# Editing a minibinder against an AraC family regulator

How can a small helical protein cover a surface where leucines and prolines lie among acidic side chains and exposed backbone groups? Burying nonpolar atoms is generally favorable, but polar atoms that lose their water need new partners. This site, on an AraC family two component transcriptional regulator from Bacillales, poses that problem.

Target sequence, possibly one domain of the protein: MKAIIVDDEQHVREGLMLLGDWSRFGIDTIMEAADGNEAIKLIKEHRPEIIFTDMSMPKRDGISLLKWIHSSDLSSKTIVVSGYDDFDYMRNAICYKSFDYILKPIDPDILNEILEKAINEWNQQNSPVECHQEQNREMNVIQQIEQFLLESYNKEINLQEIADRFYLSREYISRKFKQEYQATITDFITNVRMNKAKELLQNHKLKIYEIAFQVGYQDEKYFSKVFKKTEGISPNEYRSMN

Starting binder, 69 residues: SYEEYFRRLVDWVFGFARRQLEAGLLTSREVLREFERLMRRAIREGSMALALAGYRVVLRHVQEQMRRQ

This is the structural model for those sequences.
């Protein structure tokens, strides 16, 4: 793994290199930059996993670099290094979603805690290795697609839109969704719509066409046809029995 | 190597203490004595842990001085 240290003060960069337990965390390459322009060049070329940046550098200051990192869709863990009393730099670190921050002078205990957290989060995001600890259980991508369908069942959804949204192929999504849920995406949406329709049918003040519209159908006749196919009876018959 | 890394660490720690003296942030004779004692032992024993202990003694003093300003 690679890190870059961006600070205009050599003794700060040397301190970080000497105080960090880099080899323990599997970081075997540490690059240095004295300003933001040099940093951008090295980040583009080497794509380091860890970035330390000082906020007060005179050329292409740390704020500009942090903005550039944030806008560049980099997966790097960025750690802001700032002076003790610089509230504005702390606010910018929060606004541009840096992973963490360290105050000068560098405390080796805090530095190594932050490195450990950054490496653990990197490995969690970029490793096919299963979770080894009681960390947060992230939904797999197919569970994320299910959640999206549950939130959007009343809208027109097609497989290509899902593929584009989740950065996956249509074939992959179709195969994995059917494997996970024992149903096609189309069948899943239909079942969600029908279950919601049954709930709405208990409110006798709602007309059948209003229910059809609320669950995502543009045509009451088509809705009633699908409902009867799924439930065995029409929506009006279902309402009469309840 | 370990020996090269240790020497770099010791030199850097002395450099840090000097920078804090020059900045007026290292003013306690008691802290300076403890720093000297730890660094002397660190060099004698080749101990990174003692060199870091020397660093921490100065670090904590400097942090306190910065809060008072």
């Amino acid at each position: 793994m690679k890190a870059i240290i961006v600070d205009d003060e050599q003794h700060v960069r040397e301190g970080l290199m000497l105080l960090g337990d880099w080899s323990r965390f599997g970081i075997d390459t540490i690059m240095e930059a004295a300003d933001g322009n040099e940093a951008i060049k090295l980040i583009k070329e080497h794509r380091p996993e860890i970035i330390f940046t000082d906020m007060s550098m005179p050329k292409r200051d740390g704020i500009s670099l942090l903005k550039w990192i944030h806008s560049s869709d980099l997966s790097s863990k960025t750690i802001v290094v700032s002076g003790y009393d610089d509230f504005d730099y702390m606010r910018n670190a929060i606004c541009y979603k840096s992973f963490d921050y360290i105050l000068k002078p560098i405390d080796p205990d805090i530095l190594n805690e932050i490195l450990e957290k950054a490496i653990n989060e990197w490995n969690q995001q970029n490793s096919p290795v299963e979770c080894h600890q009681e960390q947060n259980r992230e939904m797999n991508v197919i569970q994320q697609i299910e959640q999206f369908l549950l939130e959007s069942y009343n809208k027109e959804i097609n497989l290509q839109e899902i593929a584009d949204r989740f950065y996956l192929s249509r074939e992959y999504i179709s195969r994995k969704f059917k494997q996970e849920y024992q149903a096609t995406i189309t069948d899943f949406i239909t079942n969600v719509r029908m279950n919601k329709a049954k709930e709405l049918l208990q409110n006798h003040k709602l007309k059948i066409y209003e229910i059809a519209f609320q669950v995502g159908y543009q045509d009451e006749k088509y809705f009633s046809k699908v409902f009867k196919k799924t439930e065995g009876i029409s929506p009006n018959e279902y309402r009469s029995m309840n | 190597s370990y020996e090269e890394y240790f020497r770099r660490l010791v030199d850097w720690v002395f450099g840090f203490a000097r920078r804090q003296l020059e900045a007026g942030l290292l003013t306690s004779r008691e802290v300076l004595r403890e720093f000297e004692r730890l660094m002397r032992r660190a060099i004698r024993e080749g101990s990174m842990a003692l060199a870091l202990a020397g660093y921490r003694v100065v670090l904590r003093h400097v942090q306190e001085q910065m809060r008072r300003q």

All structures and binding effects here are computed, not measured.

The binder meets the target through helices 1 and 3. Each variant is made from the best design so far, called the template, and compared with it.

## R68A

Problem: Does the arginine near the end of binder helix 3 matter?

Solution: R68A is predicted to be about neutral. Neither side chain holds a steady contact with the target, which may explain the indifference. The template keeps R68.

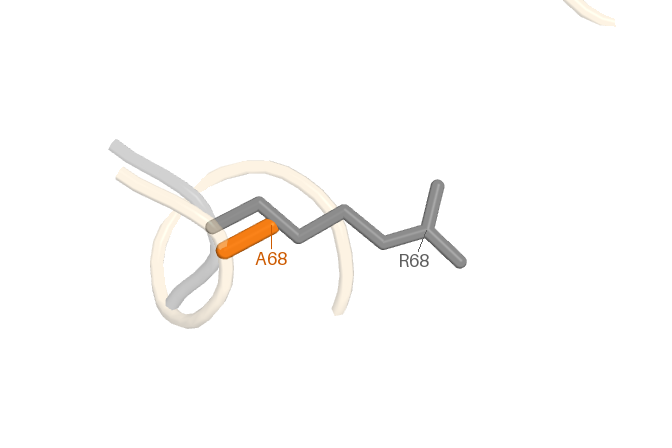
R68A, with the old side chain gray and the new one orange; target residues, blue in other close-ups, are too distant to be drawn. Dashes in these pictures mark polar contacts in a single prediction; the text follows the consensus of the predictions, so the two can differ.

## R56W

Problem: Can an aromatic ring replace a charge on helix 3?

Solution: R56W is expected to hurt. Binder R56 forms a salt bridge with target D109, which uncharged tryptophan cannot supply. That is a likely cause, though the variant cannot be placed reliably on the target. R56 stays.

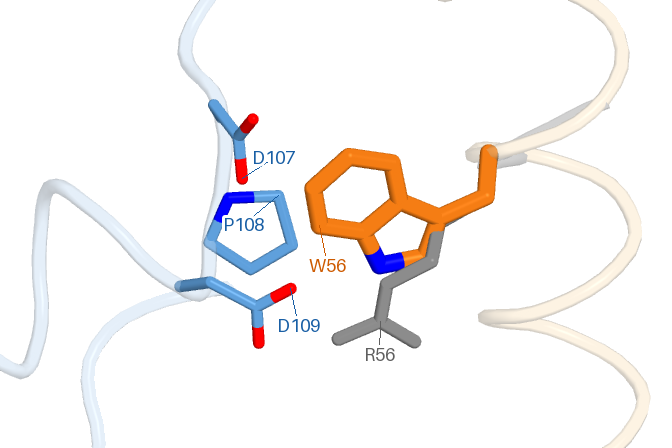
R56W overlaid on the template's pose, beside target D107, P108 and D109.

## R19T

Problem: What happens when a long polar side chain on helix 1 is shortened?

Solution: R19T brings a large predicted loss. Binder R19 lies against target H11 and hydrogen bonds to it. The variant's pose is uncertain, but threonine is probably too short for either role, and it suits helices less well. The edit is dropped.

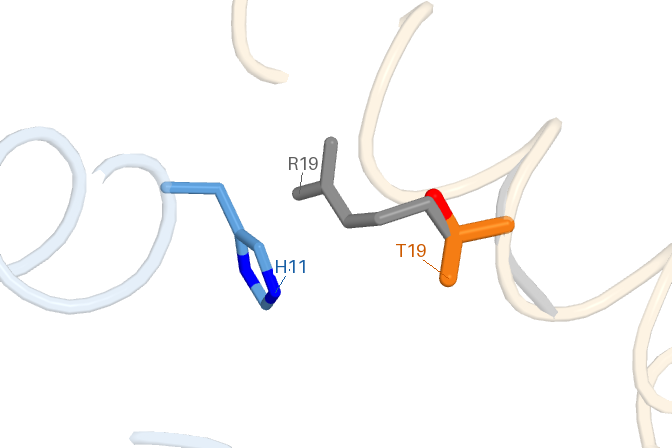
R19T overlaid on the template's pose, beside target H11.

## W12R

Problem: Can arginine stand in for the tryptophan of helix 1?

Solution: With W12R, the modelled interaction gets much weaker. Binder W12 rests against target E14, G15, L18 and L19 and hydrogen bonds to the backbone of H11. Arginine can donate hydrogen bonds too, but presumably fits this largely nonpolar patch poorly. No dependable pose emerges, and W12 stays.

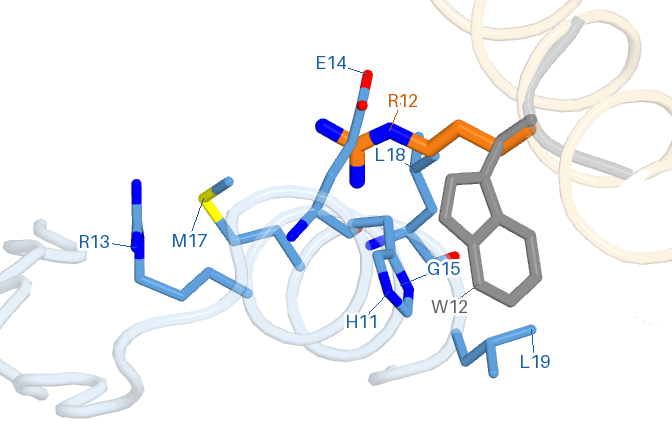
W12R overlaid on the template's pose, near target H11, E14, G15, L18 and L19.

## W12F

Problem: How does a smaller aromatic ring fare at the same position?

Solution: The predicted effect of W12F is negative. Phenylalanine lacks the ring NH needed to bond to the target's H11 backbone. Its milder loss compared with arginine suggests that aromatic packing retains some value, although its placement is unresolved. The template is unchanged.

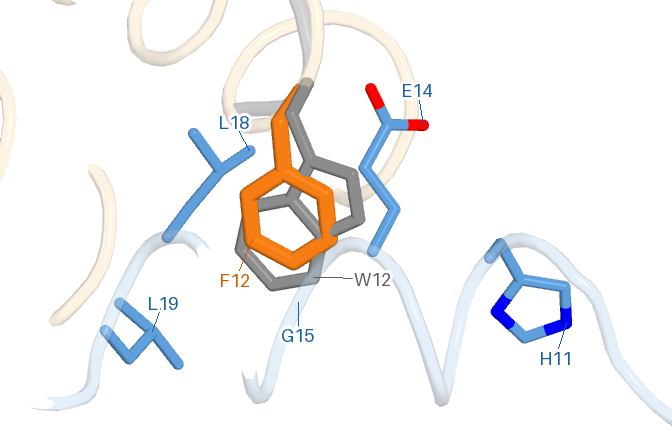
W12F overlaid on the template's pose, with target H11, E14, G15, L18 and L19.

## Y55V

Problem: Can a compact nonpolar residue replace the tyrosine of helix 3?

Solution: Y55V is expected to hurt badly. Binder Y55 nestles against target L19 and P108 and hydrogen bonds to the backbone of I106. Valine has neither the reach nor the hydroxyl, which may be why no clear pose is found. Y55 is retained.

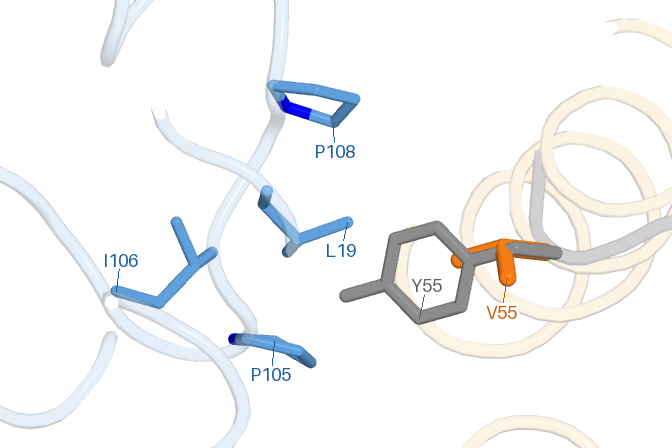
Y55V overlaid on the template's pose, with target L19, P105, I106 and P108.

## W12S

Problem: What does a small hydrogen bond donor do at binder position 12?

Solution: W12S gives a large predicted loss. Serine probably leaves target G15, L18 and L19 uncovered and falls short of the H11 backbone, though the pose is uncertain. The template keeps tryptophan.

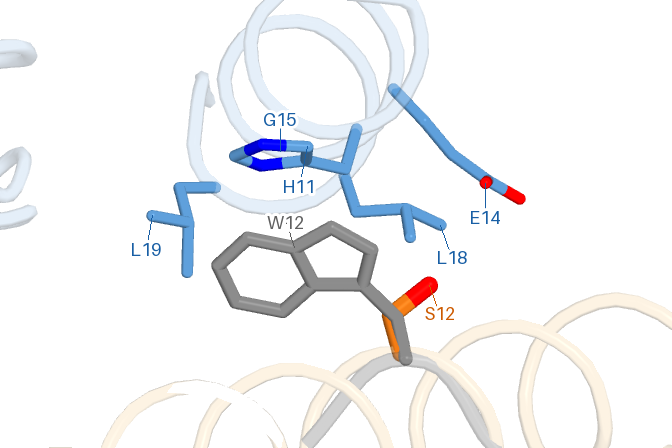
W12S overlaid on the template's pose, with target H11, E14, G15, L18 and L19.

## E36R

Problem: What follows from turning a negative charge positive on helix 2?

Solution: E36R yields a predicted gain. Neither residue steadily touches the target, but binder R56 gains a hydrogen bond to the backbone of target Y167. The benefit may be indirect, perhaps through longer-range attraction to the acidic site. E36R joins the template.

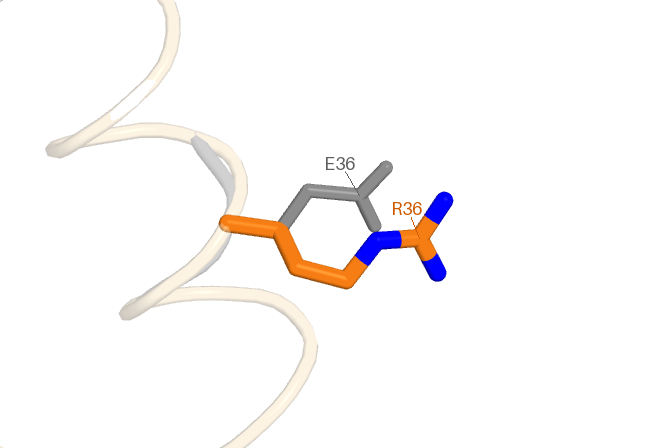
E36R, with no target residue near enough to be drawn.

## Y5R

Problem: Can arginine take over from the tyrosine at binder position 5?

Solution: Y5R leaves the modelled interaction about the same. Y5 lies against target L18 and bonds to its backbone, whereas arginine only grazes it. The bond from binder R56 to target Y167 also disappears. These contacts do not explain the tolerance, and the template keeps Y5.

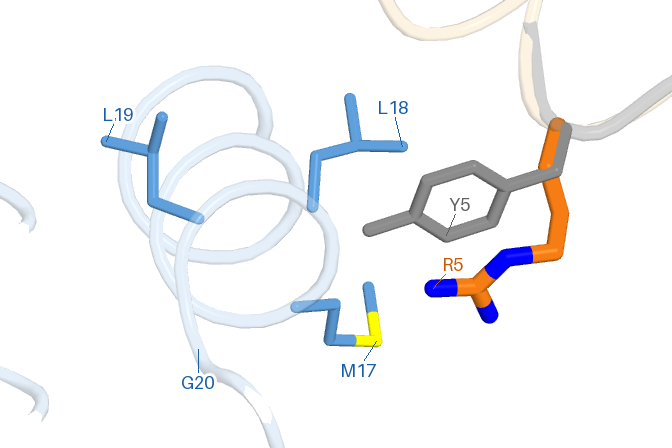
Y5R beside target M17, L18, L19 and G20.

## Y55V with E36R present

Problem: How does valine at position 55 fare in the current template?

Solution: Y55V again produces a large predicted loss. With no reliable pose here either, E36R appears unable to make up for the tyrosine's contacts with target L19, I106 and P108. Y55 stays.

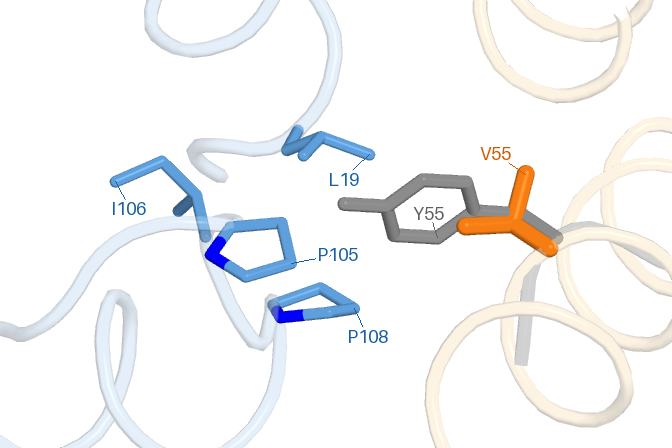
Y55V overlaid on the template's pose, near target L19, P105, I106 and P108.

## R37M

Problem: What if an arginine on helix 2 becomes a flexible, uncharged residue?

Solution: R37M makes little predicted difference. Neither side chain has a lasting target contact, so this charge seems dispensable. The edit is not carried forward.

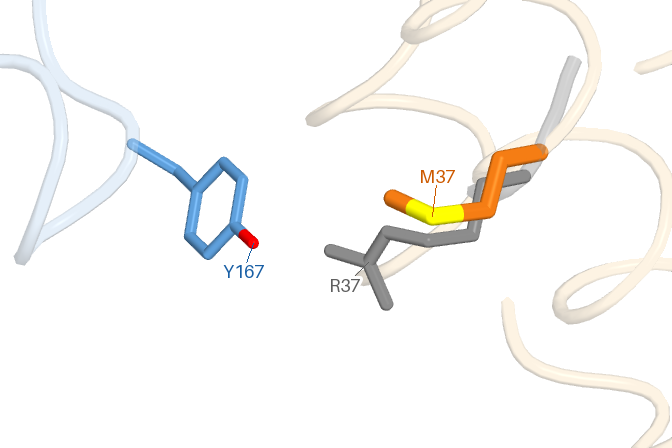
R37M with target Y167.

## M66Q

Problem: Does a polar amide suit the end of helix 3?

Solution: M66Q is expected to help. Binder M66 touches target Y84 and P105. Glutamine keeps the Y84 contact, while binder V62 now settles against P105. An amide may suit this partly exposed edge while valine supplies nonpolar cover. M66Q enters the template.

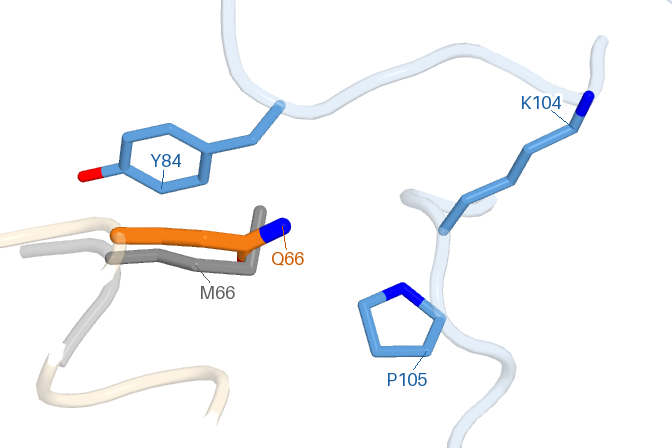
M66Q beside target Y84, K104 and P105.

## A51I

Problem: What does extra bulk do at position 51 of helix 3?

Solution: The predicted effect of A51I is strongly negative. Neither residue steadily contacts the target, so the interface offers no direct explanation. Branched isoleucine may crowd the binder's own helices. A51 is kept.

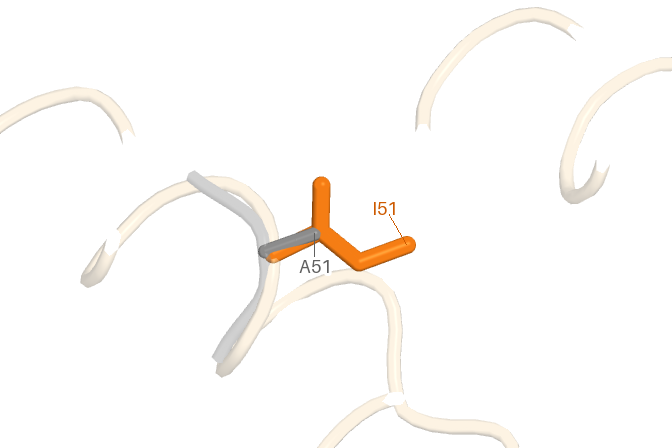
A51I, with no target residue within drawing distance.

## Y5Q

Problem: Can glutamine serve at binder position 5?

Solution: Y5Q makes the modelled interaction far weaker. The packing and backbone bond to target L18 vanish, with no steady contact in their place. Since arginine is tolerated without that bond, albeit in an earlier template, side chain reach may matter more than the bond itself. Y5 stays.

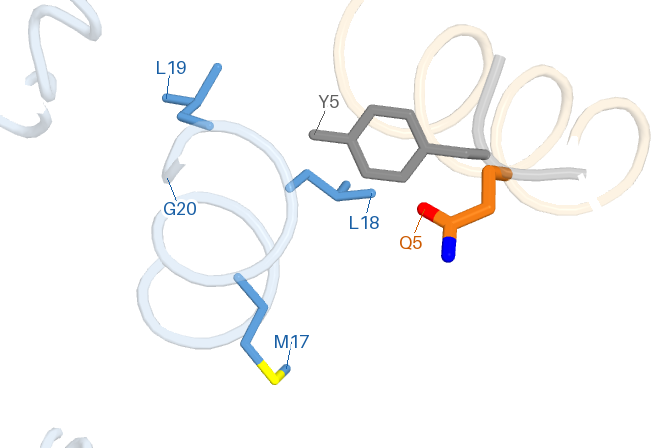
Y5Q beside target M17, L18, L19 and G20.

## R33E

Problem: What follows from turning a positive charge negative on helix 2?

Solution: A large predicted loss follows R33E. Contacts do not account for it, as neither residue engages the target steadily. Glutamate might repel the acidic site or upset charge pairing within the binder. The edit is discarded.

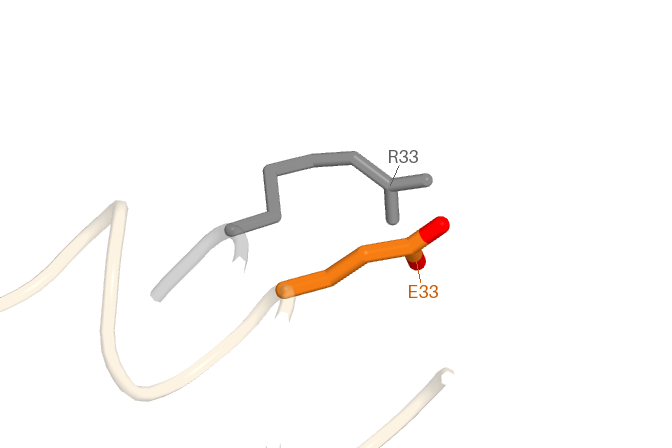
R33E, with no target residue close enough to show.

## E45R

Problem: How does arginine fare in place of glutamate near the end of helix 2?

Solution: E45R is expected to hurt. No steady target contact exists before or after, leaving the cause unclear. Added positive charge evidently does not suit every position. The template keeps E45.

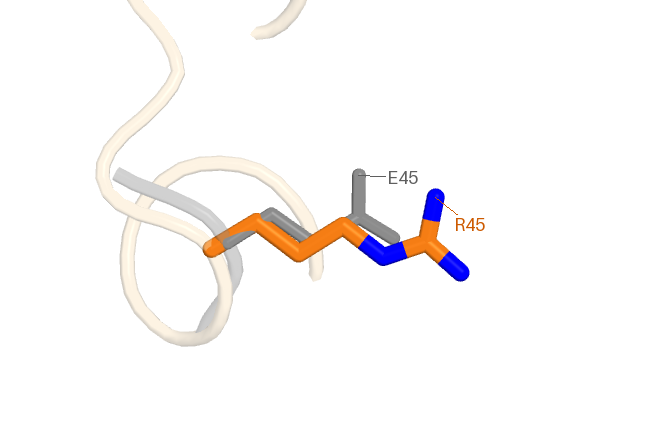
E45R, with no target residue in drawing range.

## Y55F

Problem: Can phenylalanine stand in for tyrosine at binder position 55?

Solution: Y55F causes a large predicted loss. Phenylalanine keeps a ring that could lie against target L19 and P108, but lacks the hydroxyl that bonds to the backbone of target I106. Although the variant's pose is uncertain, this result and those for valine suggest that the bond is a key anchor. Y55 remains in the template.

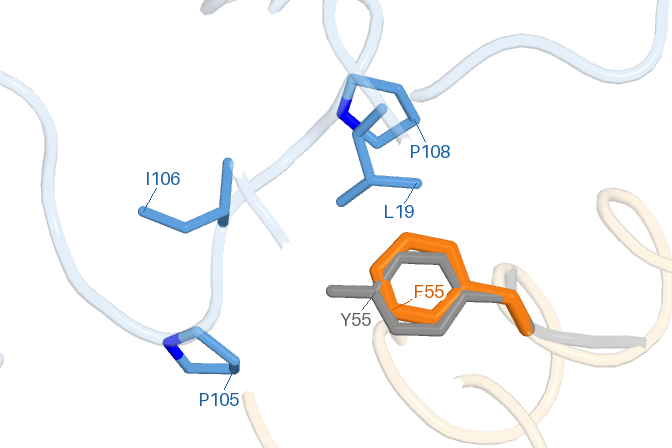
Y55F overlaid on the template's pose, with target L19, P105, I106 and P108.

## E3R

Problem: How does arginine fare in place of glutamate near the start of helix 1?

Solution: With E3R, the modelled interaction gets stronger. Neither side chain maintains a target contact, so an indirect electrostatic effect is plausible but unproven. E3R is carried forward.

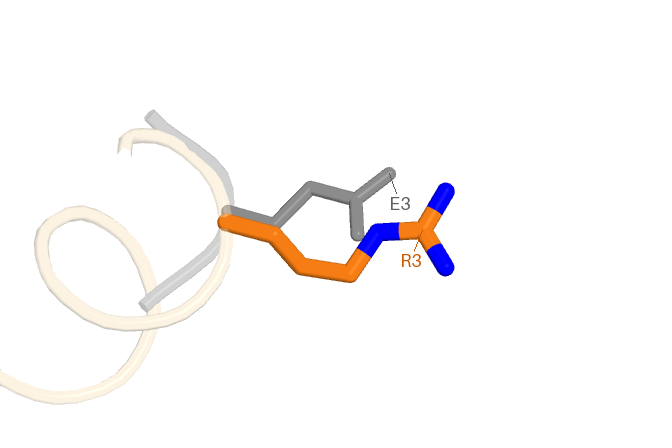
E3R, with no target residue near enough to appear.

## The resulting design

The best design is E3R+E36R+M66Q, with a large predicted gain over the start and a confidently modelled interface.

Final binder: SYREYFRRLVDWVFGFARRQLEAGLLTSREVLREFRRLMRRAIREGSMALALAGYRVVLRHVQEQQRRQ

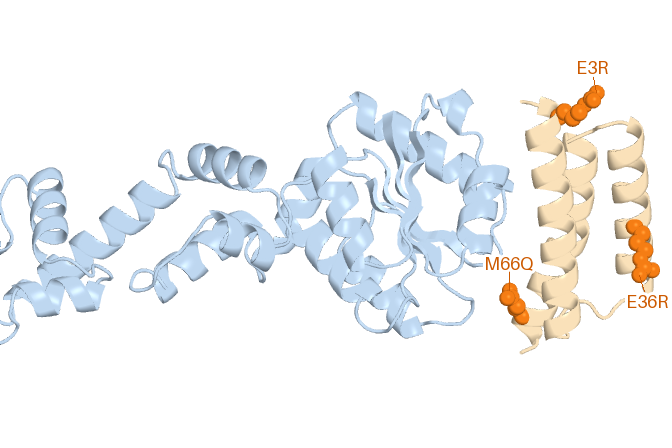
The whole final complex, with the target pale blue, the binder pale orange and the side chains from E3R+E36R+M66Q as orange spheres.

## What this target wants from a binder

The predictions favor two aromatic anchors that each cover nonpolar surface and hydrogen bond to the target's backbone. Binder W12 lies over target E14, G15, L18 and L19 and bonds to H11, while binder Y55 meets target L19 and P108 and bonds to I106. Even phenylalanine is expected to hurt at either position.

Around these anchors, the models prefer long side chains: binder R19 against target H11, binder R56 paired with target D109, and tyrosine or arginine at binder position 5 beside target L18. Near target Y84, glutamine is preferred to methionine at binder position 66. Binder R8 pairs with target E14, and binder F16, L59 and V62 cover target P105, though no variant tests those four positions.

Away from the contacts, the predictions favor arginine over glutamate at binder positions 3, 33 and 36, but the reverse at 45. They also argue against isoleucine at 51, glutamine at 5, threonine at 19, tryptophan at 56 and every replacement tried for the two anchors.